# A nanobody against the SH2 domain of phospholipase C gamma-1

The surface covered by this nanobody ran from a helix, across a set of beta strands, to the loops beyond them. It was rich in arginine and lysine, with a nonpolar patch lying among the charges. It belonged to an SH2 domain of human 1-phosphatidylinositol 4,5-bisphosphate phosphodiesterase gamma-1, also called phospholipase C gamma-1.

Target sequence: WYHASLTRAQAEHMLMRVPRDGAFLVRKRNEPNSYAISFRAEGKIKHCRVQQEGQTVMLGNSEFDSLVDLISYYEKHPLYRKMKLRYPI

Starting nanobody, 122 residues: EVQVVESGGGLVQPGGSLRLSCAASGFTSSSIIFEIGWYRQAPGNQHERVAIIDDAGDTEYPDSVKGRFTISRDNAKNTGYLQMNSLKSEDTAVYYCATDILLPGGGIYEYWGQGTQVTVSS

Computed backbone of the complex, before any changes:
């Protein structure tokens, strides 16, 4: 699910081809130590920024030990309303 | 309880300007607004998205308002703004603010205001 060289527009095109809520990917953003989770929810493509802070990653004020741990958490807990991350692309 | 309140609507002549505000409140300081969007609805029409700003400051506009509308946000005040310039009669609508908010304990939720009327009439 990790994409080191994927733009916001390219992520939207990839997710549009998978009509399943919970489809997602992670991409590296141009800003240093910055990633995005791009996902499909309620027929829309949404993007959340994830910031690398030393050895941990932040989504908002929630801290995780790694991107893997962050994704694993939101596979079990809703990320957007009732939507969990379900279908890595 | 989370509340989203729009303000700044009113009556304006064609070519005029208005600035709308969208204040979000009722959540803890550990909550984060990920996205602020402005939408409008004229009678008999569906909602049209007119501006989005994300938590990184990136914006998107449809061609119908590009160059005339500018969205901004003040994260310290949990407030978004929509500057509307060169208003036309076809911009007449109820304008809604929608916010995507990450609450403590995980999860992003979308909250909508009640809307503010913008009327562009000669």
């Amino acid at each position: 699910w990790y994409h080191a060289s994927l733009t916001r527009a390219q992520a939207e095109h990839m997710l549009m081809r998978v009509p399943r809520d919970g489809a997602f990917l992670v991409r590296k953003r141009n800003e240093p130590n910055s990633y995005a989770i791009s996902f499909r929810a309620e027929g829309k493509i949404k993007h959340c920024r994830v910031q690398q802070e030393g050895q941990t990653v932040m989504l908002g004020n929630s801290e995780f030990d790694s991107l893997v741990d962050l994704i694993s958490y939101y596979e079990k807990h809703p990320l957007y309303r009732k939507m969990k991350l379900r279908y890595p692309i | 309880e989370v509340q989203v309140v729009e303000s700044g609507g009113g009556l304006v002549q064609p070519g005029g300007s208005l600035r709308l505000s969208c204040a979000a409140s009722g959540f803890t300081s550990s909550s984060i607004i990920f996205e602020i969007g402005w939408y409008r609805q004229a009678p008999g029409n569906q909602h049209e998205r007119v501006a989005i700003i994300d938590d990184a400051g990136d914006t998107e506009y449809p061609d119908s308002v590009k160059g005339r509308f500018t969205i901004s946000r003040d994260n310290a005040k949990n407030t978004g703004y929509l500057q509307m310039n060169s208003l036309k009669s076809e911009d007449t609508a109820v304008y809604y603010c929608a916010t995507d908010i990450l609450l403590p304990g995980g999860g992003i939720y979308e909250y909508w205001g009640q809307g503010t009327q913008v009327t562009v009439s000669s």

Residues are numbered sequentially along each chain, so the nanobody's positions do not follow an antibody numbering scheme. Every statement about binding, like every structure, came from computation rather than measurement.

## Acidic residues of CDR2 and CDR3

The first variant changed E to Y at position 60, in the binder's CDR2 loop, and predicted affinity stayed about the same. E60 had lain close to the like charge of target E12, whereas the neutral tyrosine rested against target R8. The binder's framework residue R49 formed a salt bridge with target E12 but also approached the positive target R8, and binder A56 settled against the target's own R49.

Meanwhile, binder E35 and D54 lost their salt bridges to target K46 and R8, respectively, and binder F34 lost contact with target L59. These gains and losses may have cancelled out. The starting sequence remained the best design so far.

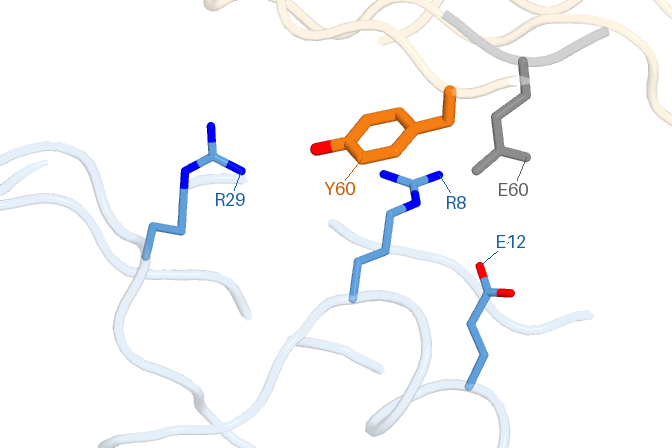
E to Y at position 60, with the old side chain in gray, the new one in orange, and target R8, E12 and R29 in blue. Dashes in these pictures mark polar contacts in a single prediction; the discussion ignores those that don't recur across predictions.

Changing E to M at position 110, in CDR3, probably decreased predicted affinity. The glutamate had formed a salt bridge with target R81, which an uncharged methionine cannot do. The variant could not be placed reliably on the target, so the loss of that pairing was only a plausible explanation. E110 was kept.

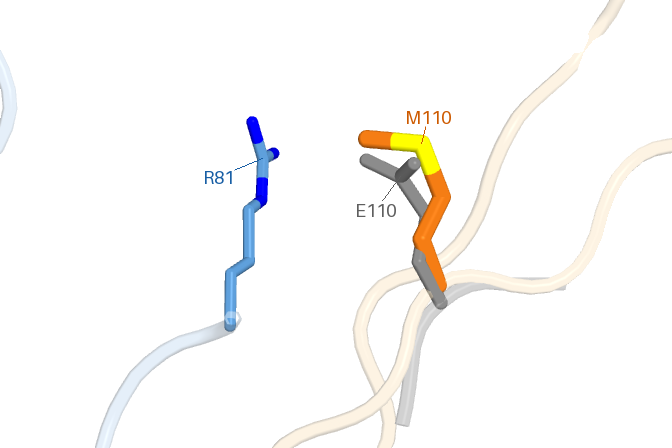
E to M at position 110 near target R81, with the old binder laid onto the new pose.

## CDR2 and the target's arginines

A change of D to Q at position 55 was predicted to impair binding. D55 had lain against target R49 and formed a salt bridge with it. Glutamine can still form hydrogen bonds, but it is longer and has no negative charge to complement an arginine. That difference may explain the result, although the new contacts were uncertain. The aspartate stayed.

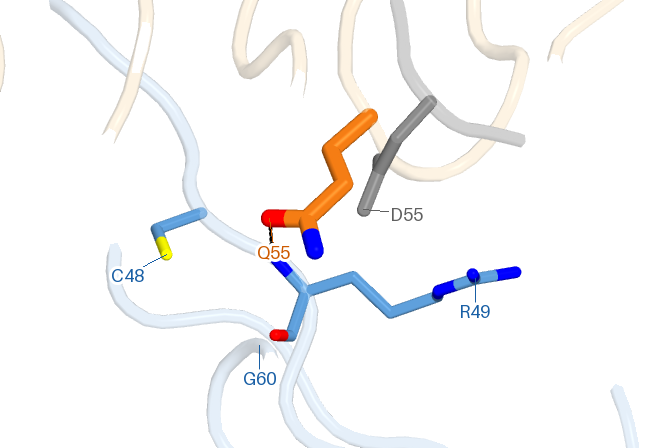
D to Q at position 55, with target C48, R49 and G60.

With D to Y at position 54, predicted affinity was lower. The aspartate had made a salt bridge with target R8, and tyrosine replaced that small charged group with a bulky neutral ring. No dependable arrangement of the complex emerged to show whether charge or size mattered more, and the change was dropped.

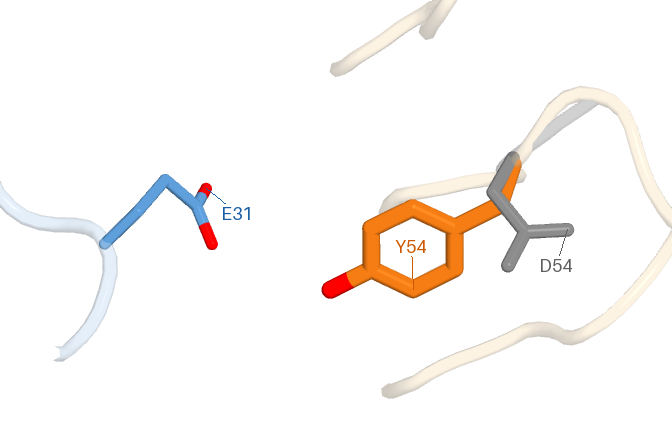
D to Y at position 54 near target E31, with the old binder superimposed on the new pose.

The next variant, A to T at position 56, was predicted to diminish binding. A56 had only grazed target R29 and R49, so it had little direct interaction to lose. Threonine branches close to the backbone and may have crowded the loop where it passed these arginines, though its placement was too uncertain to confirm this. The change was not kept.

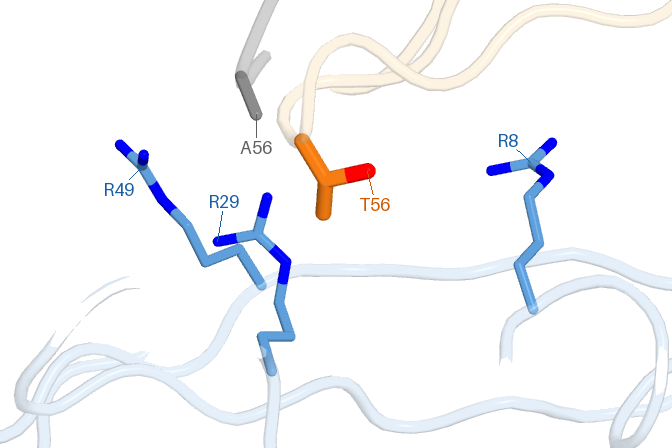
A to T at position 56, with target R8, R29 and R49.

Predicted affinity decreased with D to Y at position 55. An aromatic ring can stack against an arginine, but the model gave no trustworthy sign that this replaced the aspartate's contact and salt bridge with target R49. Glutamine and tyrosine both removed the charge and added bulk, which suggested that a short acidic side chain suited this site. D55 was retained.

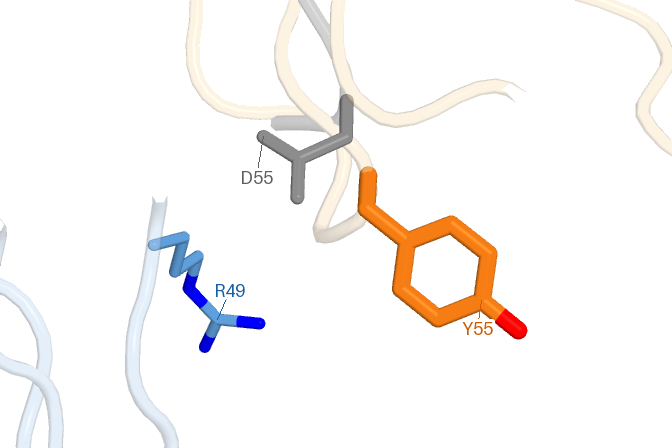
D to Y at position 55 beside target R49.

## The CDR3 glycines and position 58

Changing G to M at position 105 left predicted affinity essentially unchanged. The glycine had made no consistent contact with the target, and the methionine's position relative to the target was unresolved. There was thus no evidence that the added nonpolar side chain found a partner. The starting sequence was still the best design so far.

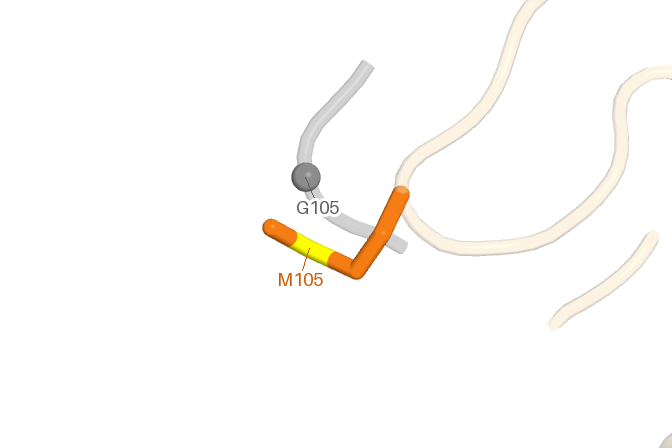
G to M at position 105, with no target residue close enough to be drawn.

One variant combined D to E at position 58 with G to R at position 106, and predicted affinity increased slightly. E58 preserved the salt bridge that D58 had made with target R29, using a side chain longer by one methylene group. At position 106, a glancing contact with target Y74 gave way to an equally faint one with target R81.

Elsewhere, binder E35 and D54 lost their salt bridges to target K46 and R8, and binder R49 came near the like charge of target R8. These contacts did not readily explain the gain, and neither change could be credited alone. Both were carried forward in the new best design so far.

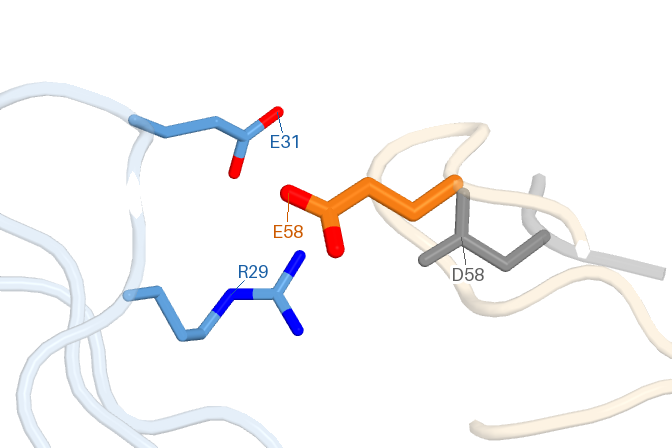
D to E at position 58, with target R29 and E31.

## The nonpolar patch around target C48

In that design, I to Y at position 108 was predicted to impair binding. I108 had nestled against target C48, L79 and Y80, while its backbone formed hydrogen bonds with the backbones of target L79 and R81. Such bonds hold a residue in place and leave its side chain little freedom to adjust. The longer, flatter tyrosine may have fitted this space poorly, although its contacts could not be established. I108 stayed.

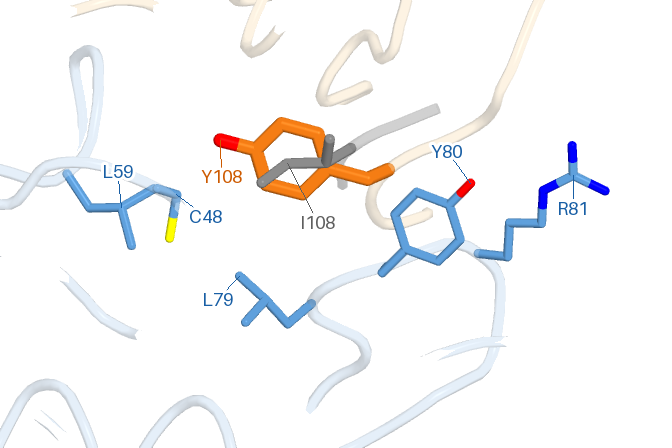
I to Y at position 108, with target C48, L59, L79, Y80 and R81.

A change of F to I at position 34, in CDR1, was predicted to boost binding. The phenylalanine had touched both target C48 and L59, and isoleucine kept only the contact with C48. The contacts alone therefore did not account for the improvement. One possibility was that a smaller, still nonpolar side chain let the neighboring loops sit more comfortably. This variant became the best design so far.

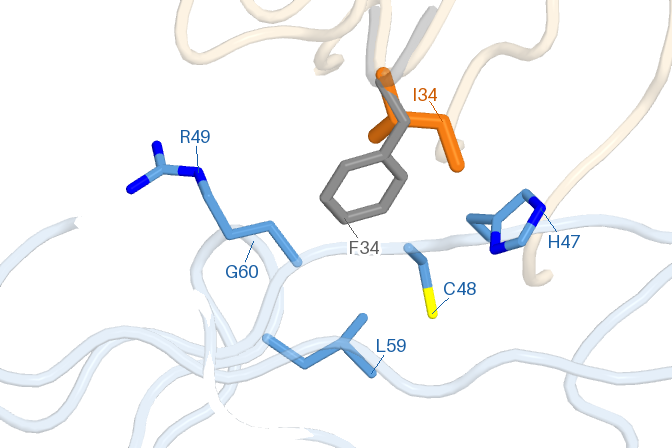
F to I at position 34, with target H47, C48, R49, L59 and G60.

When I to V at position 108 was paired with E to D at position 110, predicted affinity was far lower. In the best design so far, I108 still held its nonpolar contacts and backbone hydrogen bonds, and E110 now formed salt bridges with target K44 and K46. Each change preserved the chemical class of the side chain but removed a carbon.

Valine may have filled the patch less fully, and aspartate may have fallen short of the lysines. The variant had no reliable bound structure, and because the changes came together, their effects could not be separated. Neither was kept.

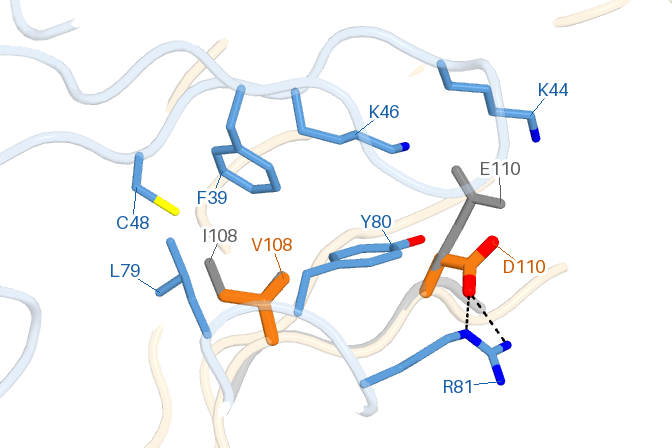
I to V at position 108 and E to D at position 110, with target F39, K44, K46, C48, L79, Y80 and R81.

## Around target R49 and R81

Changing A to G at position 56 was predicted to improve binding. By this stage the alanine rested against target R49, whereas glycine only brushed target R29, E31 and R49. The added contacts appeared nearby, where binder E58 now lay against target R29 and formed a hydrogen bond to the backbone of target N30.

Glycine has minimal bulk and allows unusual backbone angles, so it may have let CDR2 settle closer to the target. That reading also fitted the earlier decrease with the larger threonine. G56 became part of the best design so far.

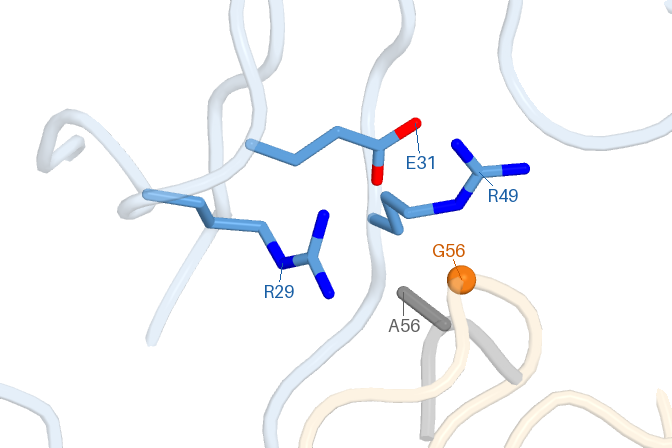
A to G at position 56, with target R29, E31 and R49.

The combination of D to H at position 55 and Y to R at position 109 was predicted to diminish binding greatly. Histidine made only marginal contact with target R49, losing the close fit and salt bridge of the aspartate. R109 lay against target R81 as the tyrosine had, but brought a positive charge to an already basic surface.

Binder I32 and I108 gained contacts with target N61 and F39, respectively, and binder E60 was no longer close to target E12, yet these shifts did not compensate. A cost from losing D55 agreed with the other variants at that position, although R109 may also have contributed. Both changes were discarded.

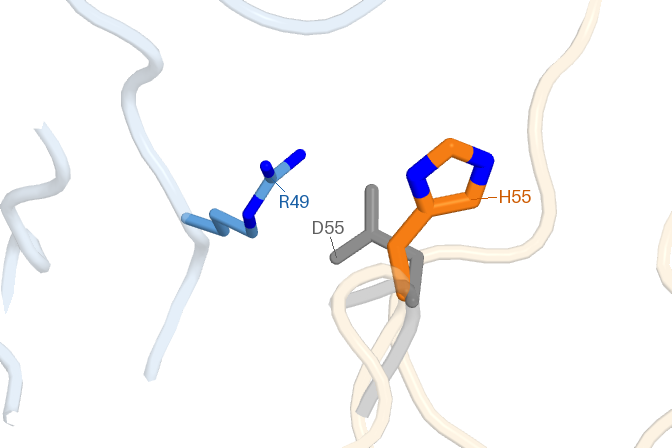
D to H at position 55 beside target R49.

## CDR1 and the side facing the helix

With I to F at position 32, predicted affinity was about the same. Isoleucine had rested on target G60, and the larger ring reached target N61 as well. At the same time, binder E58 lost its hydrogen bond to the backbone of target N30, and binder L102 lost contact with target L59. The local gain may have been offset by these more distant losses, and I32 was retained.

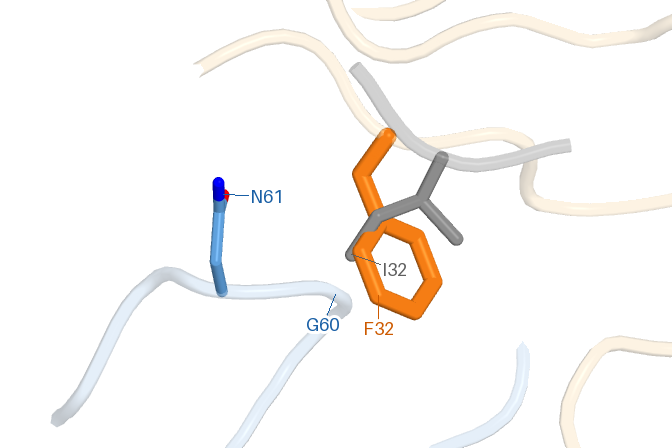
I to F at position 32, with target G60 and N61.

A variant carrying I to T at position 34 and E to D at position 60 showed little change in predicted affinity. I34 had touched target C48, while E60 had come to lie against target R8 in a salt bridge, still near the like charge of target E12. Neither new residue made a lasting contact with the target.

Binder D55 also lost its salt bridge to target R49, binder I108 lost contact with target L79, and binder E58 moved against the negatively charged target E31. The contacts did not explain why these losses cost so little. The best design so far stayed as it was.

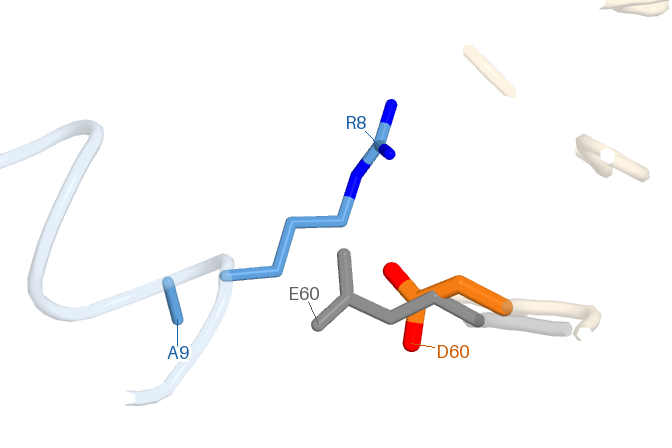
E to D at position 60, with target R8 and A9.

## The whole interface

The best design overall carried F to I at position 34, A to G at position 56, D to E at position 58 and G to R at position 106. Its predicted affinity was far higher than that of the starting nanobody, and its interface was modelled with moderate confidence.

Final sequence: EVQVVESGGGLVQPGGSLRLSCAASGFTSSSIIIEIGWYRQAPGNQHERVAIIDDGGETEYPDSVKGRFTISRDNAKNTGYLQMNSLKSEDTAVYYCATDILLPGRGIYEYWGQGTQVTVSS

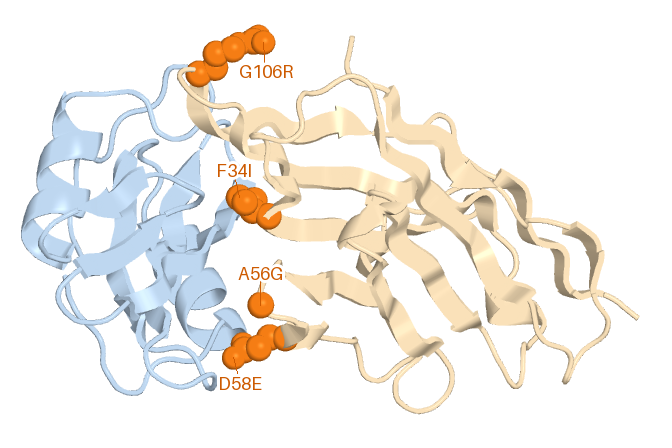
The whole final complex, with the target in pale blue, the binder in pale orange, and the side chains that differ from the start as orange spheres.

The predictions favored a binder that met the target's basic residues with acidic side chains. In the final design, binder E35 and E60 paired with target R8, D54 and E58 with target R29, D55 with target R49, D100 with target K46, and E110 with target K44 and K46. Within CDR2, they favored aspartate at positions 54 and 55, with glycine beside them at position 56.

On the nonpolar patch, the predictions favored isoleucine at binder position 108, where side-chain packing accompanied backbone hydrogen bonds. They preferred isoleucine to phenylalanine at position 34, although threonine was tolerated there in a paired change. Binder I32, L102 and Y109 added packing against target G60, L59 and R81, respectively. Positions 32, 60 and 105 accepted the replacements tried without a clear gain.

The changes to avoid, according to the predictions, were larger, nonacidic residues at binder positions 54 and 55, added bulk at 56, tyrosine at 108, shortening 108 and 110 together, and probably removing the charge at 110.